# Nanobody variants against a DUF429 domain-containing protein

The target was a DUF429 domain-containing protein from Alphaproteobacteria.

Target sequence: MDLFGGTPAETATVVGLDLTGSAERLSGFCRMRGCEAETTTLGDDSAIIDAVLASEPDLVSIDSPLCLPVGRTKVTDDDPARNEAGILRVSERILKRRGINVYPCLLPSMQKLTERGIRLAAALRNQGLQVIECYPGAAQDIMGIPRKGAGEEWLKLGLSEFGVTGRFKNDKLTHDELDAITCSLVGFFHLAGRTEALGGEGEEPMLVPKI

Starting nanobody, numbered sequentially along the chain: QVQLVESGGGLVQAGGSLRLSCAASGRTDTIGFTGWYRQAPGKQRELVAAISRGGITIYGDFVKGRFTISRGNAKNTVYLQMNSLSVEDTAVYYCAALESYKREDDPEVRVNELYWGQGTQVTVSS

Co-folded model of the target and the binder:
């Protein structure tokens, strides 16, 4: 199946980023050019930004919430708006109704990630880059690929079935690197016009692949 | 409702060969991936080999070209040919299959289910 033939995606470069909540826990980074994935792990924001810019990507796809729930002013639980606006975005409620597991973006364990993701997306957009939000777990569920918890080899096989090539087939990668590859693949779906945008009015759209 | 039945296990001398079979029944046309895992006593379950519907294969590092996964003509059966067996290959071998489909009563919901067989014992004697 030629998912991207005859579209801008066919020759594109997409960076996929599986972001963590702190520089001390390394994030997964993938540069995918055509079908070939190259991965590494990166720590702080300046290293991530440098690697993204060096890749000269057509698109950056980030595994992180890139907005607050509408009505919120900050990530933390002491936000006066929390009682009314809550900790979930519309995109997350849609995924839950569809039977796709997702954490609320402002669950305490998610707050640092969400704040970092919003800041990083703004920095990259200020450099003139196109940035989308991706959730690799949703993409994997939609594509029929087990999430990494069922076994990393099923994830690798599924990515290969969708045409991804690279060292990941033979090398041990971190879970974050495998999810970064998934984020890059969603970016290719997006450039090919093959995504659905989830979310409500005023939210950053979360992009999921159309199969 | 996918059922997986393994066969072909048993006792074999080191250096010998066995062929395992995994027959799938029930709702089989939504199975995208089928594979073999093994678990030796005191160890975690590990991937031996897997094959996609499109015929792409992967193998665990320990296989080192000794085993081959293949799909039968009827496509509901997957085989594991195991050659050059050693004592370290002694384990229970499990067939596993991933099914993925959209629910008929709510097509916006995709179901991803991993099914396991009961396992078949392979014992390699020195």
């Amino acid at each position: 199946m030629d998912l991207f033939g005859g579209t801008p995606a066919e020759t594109a470069t997409v960076v996929g980023l599986d972001l963590t909540g702190s520089a001390e826990r390394l994030s997964g980074f993938c540069r995918m050019r055509g079908c070939e994935a190259e991965t590494t792990t990166l720590g702080d924001d300046s290293a991530i930004i440098d690697a993204v810019l060096a890749s000269e990507p057509d698109l950056v796809s980030i595994d992180s919430p890139l907005c607050l729930p509408v009505g919120r002013t900050k990530v933390t639980d002491d936000d006066p708006a929390r009682n009314e606006a809550g900790i979930l975005r519309v995109s997350e409620r849609i995924l839950k109704r569809r039977g796709i597991n997702v954490y609320p973006c402002l669950l305490p364990s998610m707050q640092k990630l969400t704040e970092r993701g919003i800041r990083l997306a703004a920095a990259l957009r200020n450099q003139g880059l196109q940035v989308i939000e991706c959730y690799p777990g949703a993409a994997q569920d939609i594509m029929g690929i087990p999430r990494k918890g069922a076994g990393e080899e099923w994830l690798k096989l599924g990515l290969s079935e969708f045409g991804v090539t690279g060292r990941f087939k033979n090398d041990k990668l971190t879970h974050d690197e495998l999810d970064a590859i998934t984020c890059s693949l969603v970016g290719f779906f997006h450039l090919a016009g093959r995504t659905e945008a989830l979310g409500g009015e005023g939210e950053e759209p979360m992009l999921v692949p159309k199969i | 409702q996918v059922q997986l039945v393994e066969s072909g296990g048993g006792l074999v001398q080191a250096g010998g060969s066995l062929r395992l079979s995994c027959a799938a029944s029930g709702r089989t046309d939504t199975i995208g991936f089928t594979g073999w895992y093994r678990q030796a006593p005191g160890k975690q379950r590990e991937l031996v080999a897997a094959i996609s519907r499109g015929g792409i294969t992967i193998y665990g590092d320990f296989v080192k070209g000794r085993f081959t996964i293949s799909r039968g003509n009827a496509k509901n059966t997957v085989y594991l040919q195991m050659n050059s067996l050693s004592v370290e290959d002694t384990a229970v071998y499990y067939c596993a299959a991933l099914e993925s489909y959209k629910r008929e009563d709510d097509p916006e919901v995709r179901v991803n289910e991993l099914y396991w067989g009961q396992g078949t014992q392979v014992t390699v004697s020195s």

The structures and binding effects described here, however plausible, were computed rather than measured.

## G35W

The first candidate replaced G35 in the binder's CDR1, which only grazed target W154, with tryptophan. Next to the parent (the best design so far, here the starting one), it was predicted to bind worse and was set aside. No reliable binding geometry emerged, so the cause was uncertain, although a site occupied by glycine may have lacked room for an indole ring.

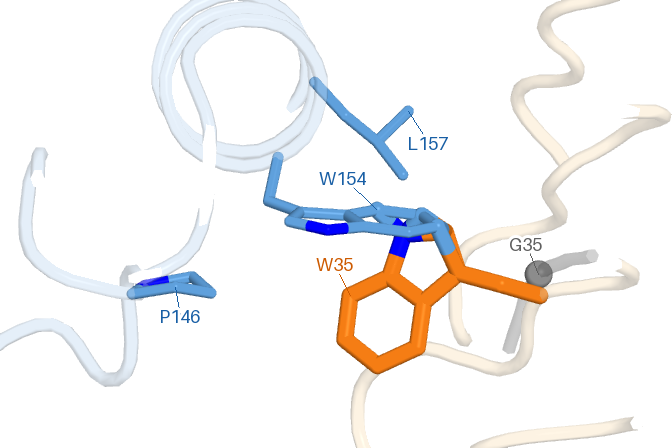
G35W near target P146, W154 and L157, with the old side chain in gray, the new one in orange and target residues in blue. Dashes in these pictures mark polar contacts in a single prediction; the text goes by what most predictions agree on, which may be fewer bonds.

## S52K

In CDR2, the binder's S52 lay against target L157 and E161 and formed a hydrogen bond with the latter. A candidate with lysine here was expected to bind less tightly than the parent, so serine stayed. The complex could not be modelled with confidence. Lysine complements glutamate in charge, but its length may have been unsuitable at such close range.

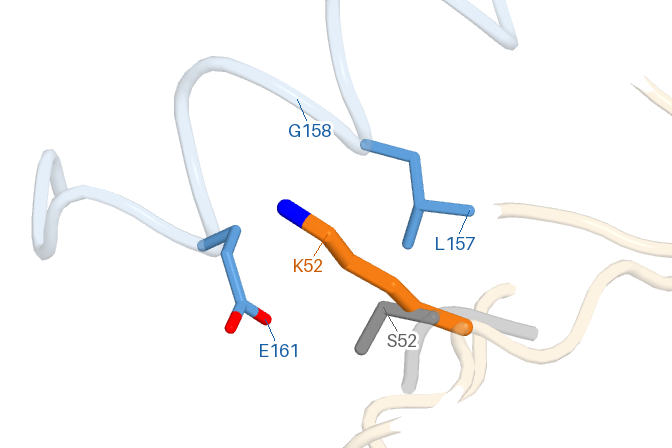
S52K beside target L157, G158 and E161.

## V109T

V109 in CDR3 rested on target R98 and was exchanged for threonine, a polar residue of similar shape. The model indicated essentially unaltered binding, and valine was retained. Threonine formed a hydrogen bond to the backbone of R98, which perhaps only repaid the lost packing and the cost of removing water from a hydroxyl group.

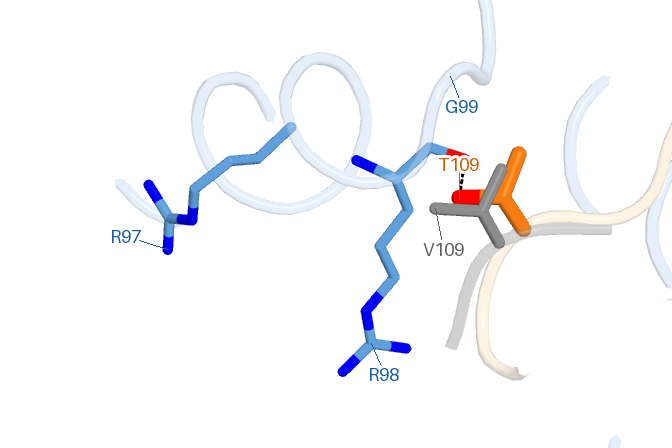
V109T with target R97, R98 and G99.

## L98F

The binder's L98, also in CDR3, contacted I145 and P146 in a target loop. When it became phenylalanine, the result was a large improvement in predicted binding, and this candidate became the parent. F98 preserved those contacts and also reached target G144. Its broad, rigid ring probably covered the loop more fully, since proline rings and the exposed backbone at glycine both make good partners for aromatic side chains.

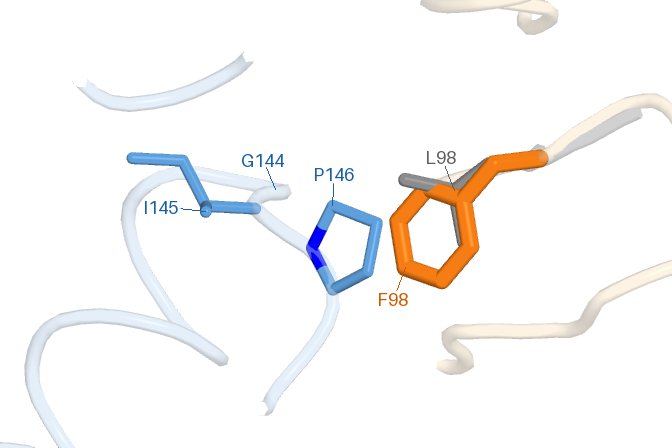
L98F against target G144, I145 and P146.

## N112Y

Tyrosine was tried in place of CDR3 residue N112, which was hydrogen-bonded to the backbone of target D141. Modelled binding dropped sharply, and the substitution was discarded.

The ring lay against target D141 and P146, but the hydrogen bond was gone. Elsewhere, binder F98 left target G144 and picked up A150 and W154, while binder S52 and I56 lost their packing on target E161 and S160, respectively. Such distant changes suggested that the bulkier residue had shifted the seating of the whole nanobody.

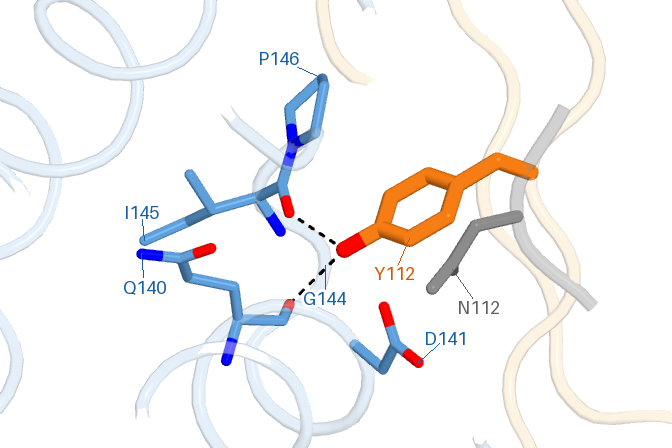
N112Y among target Q140, D141, G144, I145 and P146.

## I58L

I58 in CDR2, which touched E153 and L157 on a target helix, was changed to its isomer leucine. Compared with the parent, the candidate was predicted to bind about equally well, and it was not adopted. Leucine kept contact with E153 but not L157, implying some tolerance in how this position met the helix.

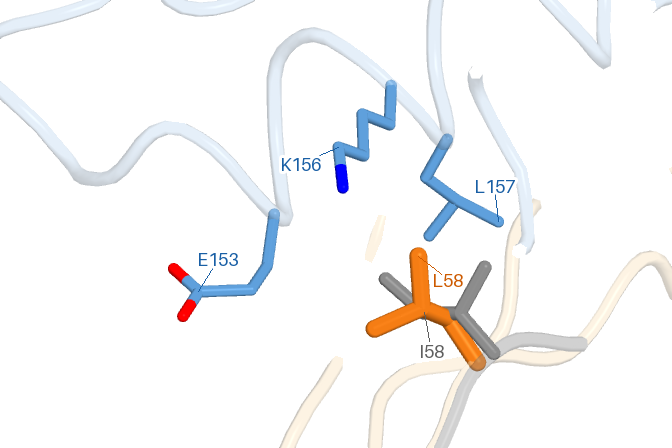
I58L alongside target E153, K156 and L157.

## F98M

Methionine next replaced the binder's F98, the CDR3 ring covering target G144, I145 and P146. This candidate was expected to bind less tightly than the parent, which kept phenylalanine.

M98 touched target P146 and W154 but gave up G144 and I145. Other CDR3 contacts appeared, including a salt bridge from binder E108 to target R98, while binder A50, S52 and R110 each lost some packing. As with leucine, an aliphatic chain seemed a poorer match for the loop than a flat ring.

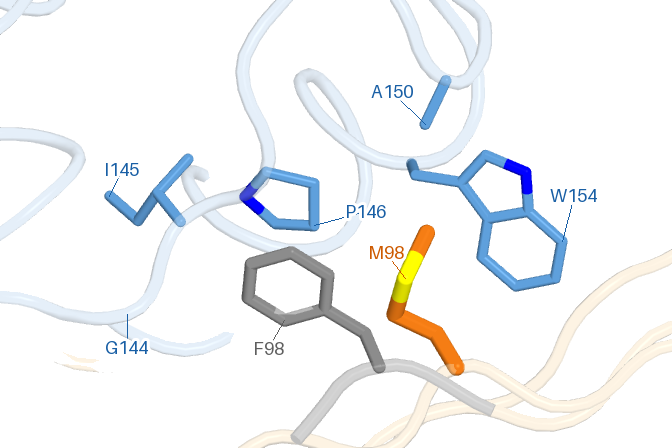
F98M with target G144, I145, P146, A150 and W154.

## E108D

In the parent, CDR3 residue E108 made only glancing contact with target R97 and R98. Shortening it to aspartate left computed binding about the same, and the parent stood. D108 remained at the fringe of target R98, and binder A50 lost contact with target W154. The length of so peripheral an acidic side chain apparently mattered little.

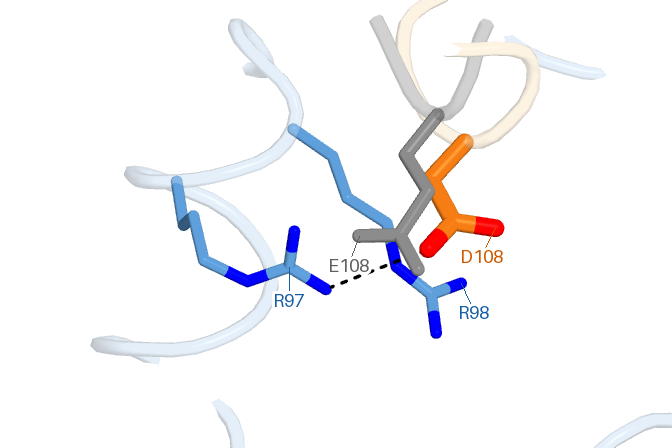
E108D near target R97 and R98.

## R110M

R110 in CDR3 leaned on target I142 and donated a hydrogen bond to its backbone. With methionine in its place, the upshot was that predicted binding held steady, and arginine stayed. M110 merely brushed target R98, D141 and I142. The arginine's interactions therefore seemed to bring little net benefit, perhaps because ordering and desolvating a long, charged side chain is costly.

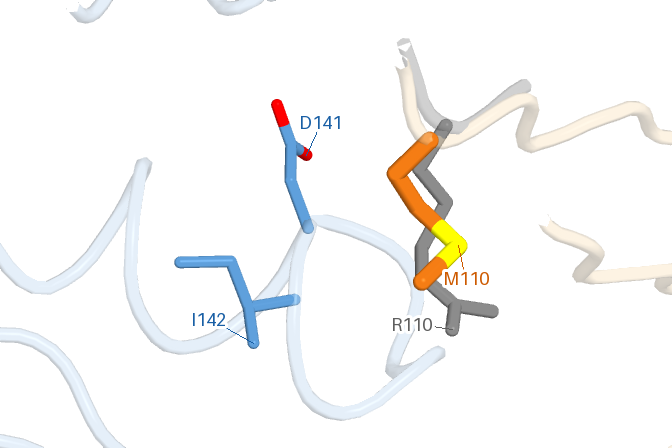
R110M beside target D141 and I142.

## S52I

Isoleucine was tried at binder position 52, where serine touched target L157 and hydrogen-bonded to E161. Binding fell steeply in the model, and the candidate was dropped.

I52 still contacted both residues but had no hydroxyl to offer. The backbone of binder G54 also lost its hydrogen bond to E161, and binder I56 parted from target S160, although F98 in CDR3 gained contact with target W154. The branched hydrocarbon probably displaced CDR2 and left the target carboxylate short of polar partners.

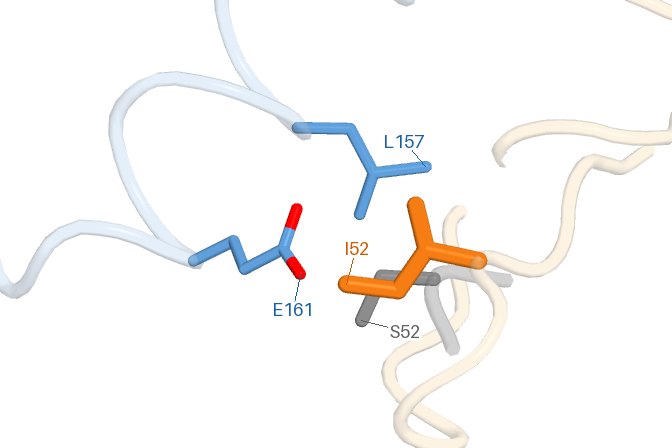
S52I against target L157 and E161.

## G54P

G54, the CDR2 residue whose backbone hydrogen-bonded to target E161, was replaced by proline. Relative to the parent, this candidate bound worse in the prediction and was not kept. Proline touched E161 but, lacking an amide hydrogen, could not donate the bond. Binder S52 also lost its hydrogen bond and packing with E161, while binder F33 gained contact with target I145. Disruption of the polar network around the glutamate was the likely cause.

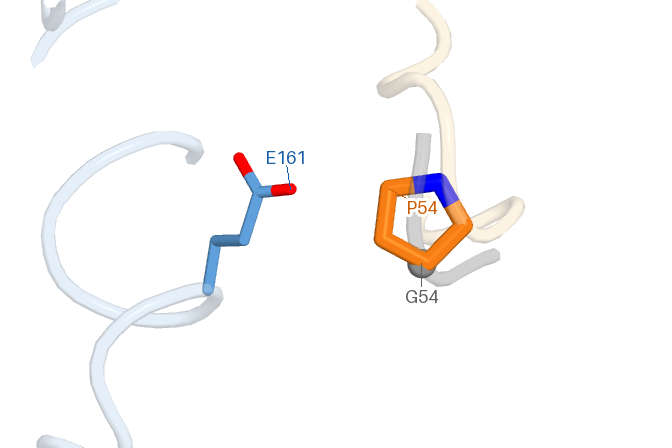
G54P next to target E161.

## G54R

The same glycine, with its backbone bond to target E161, was then changed to arginine. The candidate was expected to bind about as well as the parent, and glycine remained. R54 preserved that bond, lay against E161 and added a hydrogen bond to its backbone. Taken with the proline result, this suggested that the main chain mattered more here than additional side-chain contacts.

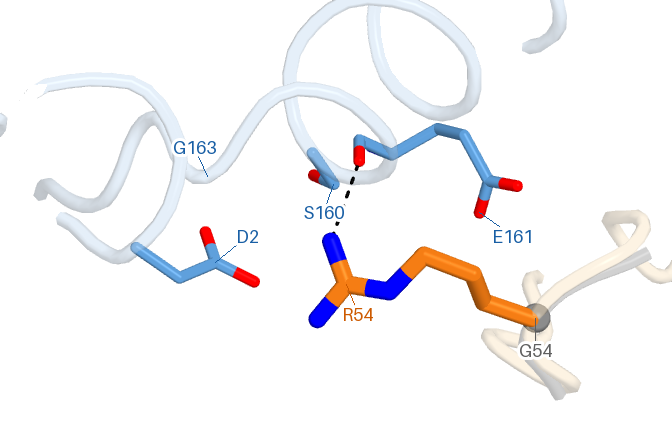
G54R with target D2, S160, E161 and G163.

## L114I

L114 in CDR3 rested against target W154 and was converted to isoleucine. The calculation returned essentially unchanged binding, so leucine was kept. I114 no longer packed against W154 and only skimmed target A150, which implied that the leucine contact had contributed little.

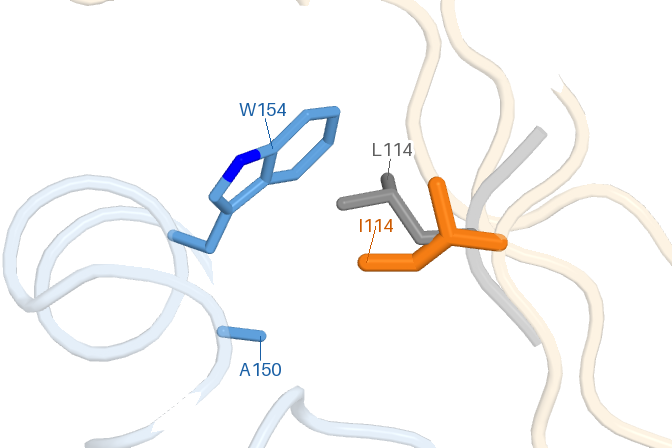
L114I near target A150 and W154.

## R110T

Threonine replaced the binder's R110, removing the long side chain that engaged target I142 and its backbone. On balance, predicted binding held level, and the parent was unchanged. Like methionine, threonine made only marginal contact with target R98, D141 and I142, supporting the inference that the arginine's charge and hydrogen bond were dispensable.

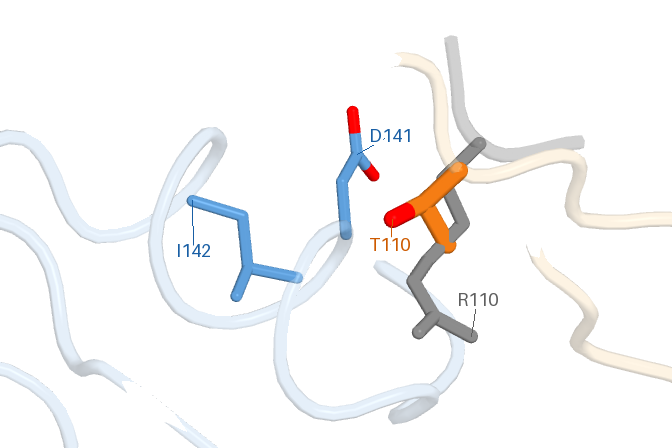
R110T beside target D141 and I142.

## I51F

Phenylalanine was tried at I51, a CDR2 residue that scarcely reached target L157. Modelled binding stayed about where it was, and the substitution was not carried forward. The ring engaged L157 no more than isoleucine had, probably because this position faced away from the interface. A salt bridge appeared between binder E108 and target R97 without evident benefit.

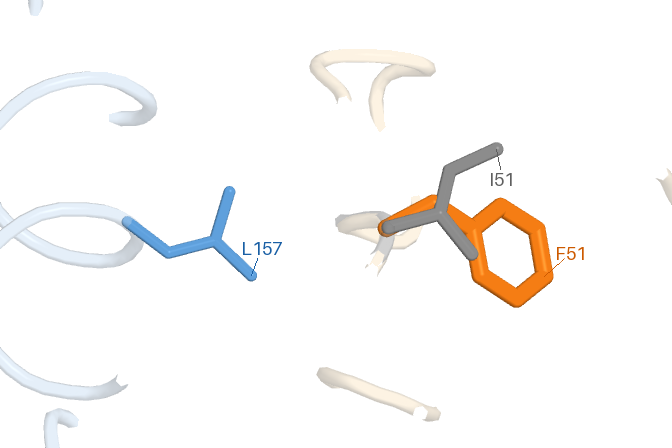
I51F with target L157.

## R110Y

Tyrosine was placed at binder position 110, where arginine contacted target I142 and hydrogen-bonded to its backbone. Next to the parent, this candidate was predicted to bind better, and it became the new parent, carrying both L98F and R110Y.

Y110 packed against target R98, I100 and I142, and its main chain formed a hydrogen bond with that of R98. Since methionine and threonine had been neutral, removal of arginine was unlikely to explain the gain. More plausibly, the ring spanned a nonpolar patch formed by the isoleucines and the aliphatic stem of the target arginine.

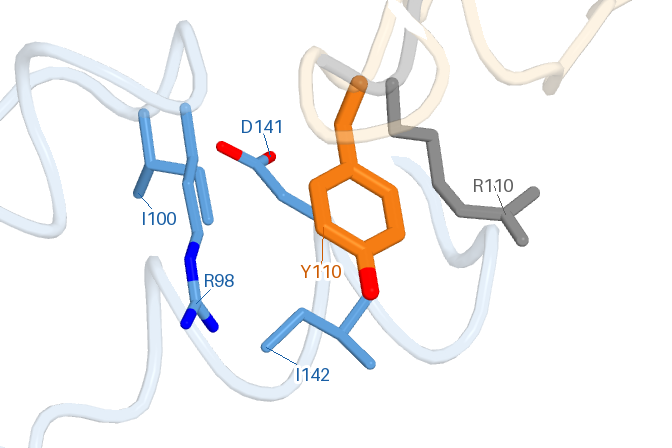
R110Y among target R98, I100, D141 and I142.

## S52D

In the new parent, binder S52 still met target L157 and hydrogen-bonded to E161. An aspartate candidate was expected to bind far less tightly and was rejected. It yielded no trustworthy arrangement of the complex, but repulsion between neighboring carboxylates was a reasonable explanation. With lysine and isoleucine also disfavored, the site appeared to require a small, neutral hydrogen-bond donor.

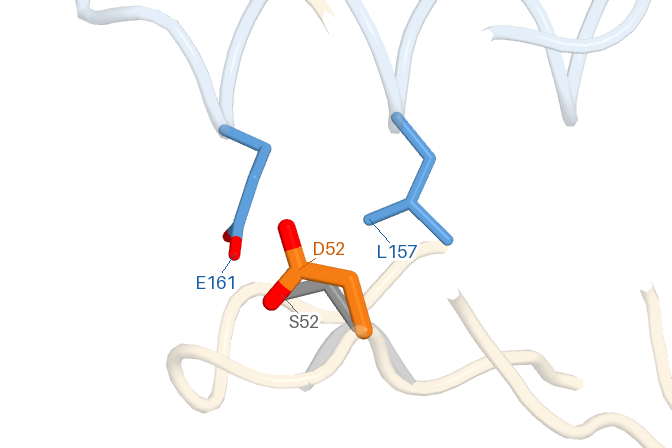
S52D, laid onto the parent's pose, with target L157 and E161.

## L114W

L114, the CDR3 residue touching target W154, was enlarged to tryptophan. The model indicated improved binding, and the substitution was retained. W114 kept the W154 contact and extended to target P146 and A150, while framework residue L47 of the binder also came against W154. Whereas isoleucine had only rearranged the same volume, the indole was probably large enough to bridge the target's loop and adjoining helix.

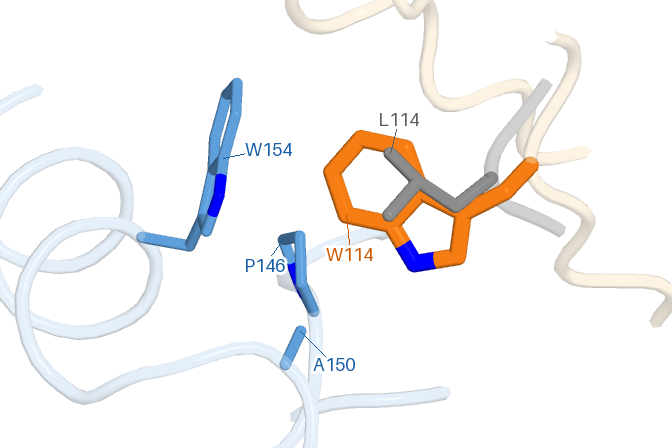
L114W against target P146, A150 and W154.

## L98F, R110Y and L114W together

The best design overall carried these three aromatic substitutions in CDR3. It was predicted to bind far better than the starting nanobody, and its interface was modelled with confidence.

Final sequence: QVQLVESGGGLVQAGGSLRLSCAASGRTDTIGFTGWYRQAPGKQRELVAAISRGGITIYGDFVKGRFTISRGNAKNTVYLQMNSLSVEDTAVYYCAAFESYKREDDPEVYVNEWYWGQGTQVTVSS

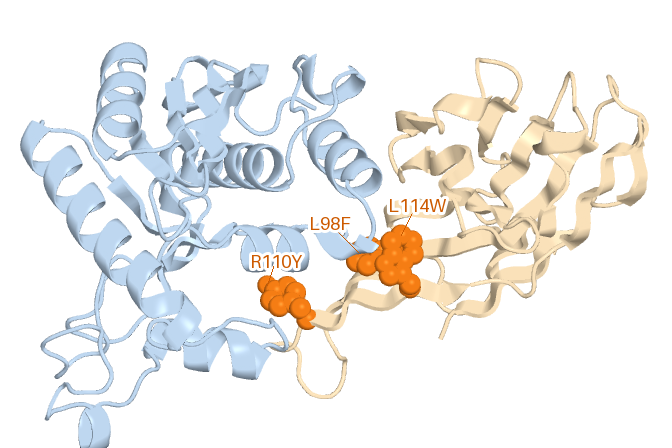
The final complex, with the target in pale blue, the binder in pale orange and the side chains introduced by L98F, R110Y and L114W as orange spheres.

## What the target wanted from a binder

The predictions favored aromatic side chains where CDR3 faced nonpolar target surface. Phenylalanine at binder position 98, over target G144 to P146, gave the largest gain. Tyrosine at 110 suited target R98, I100 and I142, and tryptophan at 114 suited target P146, A150 and W154. Binder F33, Y37, L47 and A50 also surrounded W154, and binder I56 lay on target L157 and S160, but these positions were not varied.

At the polar contacts, the predictions favored serine at binder position 52 and a free backbone amide at 54, both directed at target E161, together with asparagine at 112 for the backbone of target D141. The changes tried at binder positions 51, 58, 108 and 109 made little difference. The choices to avoid, according to the models, were bulky or charged residues at 52, proline at 54, tryptophan at 35, tyrosine at 112 and an aliphatic chain in place of the ring at 98.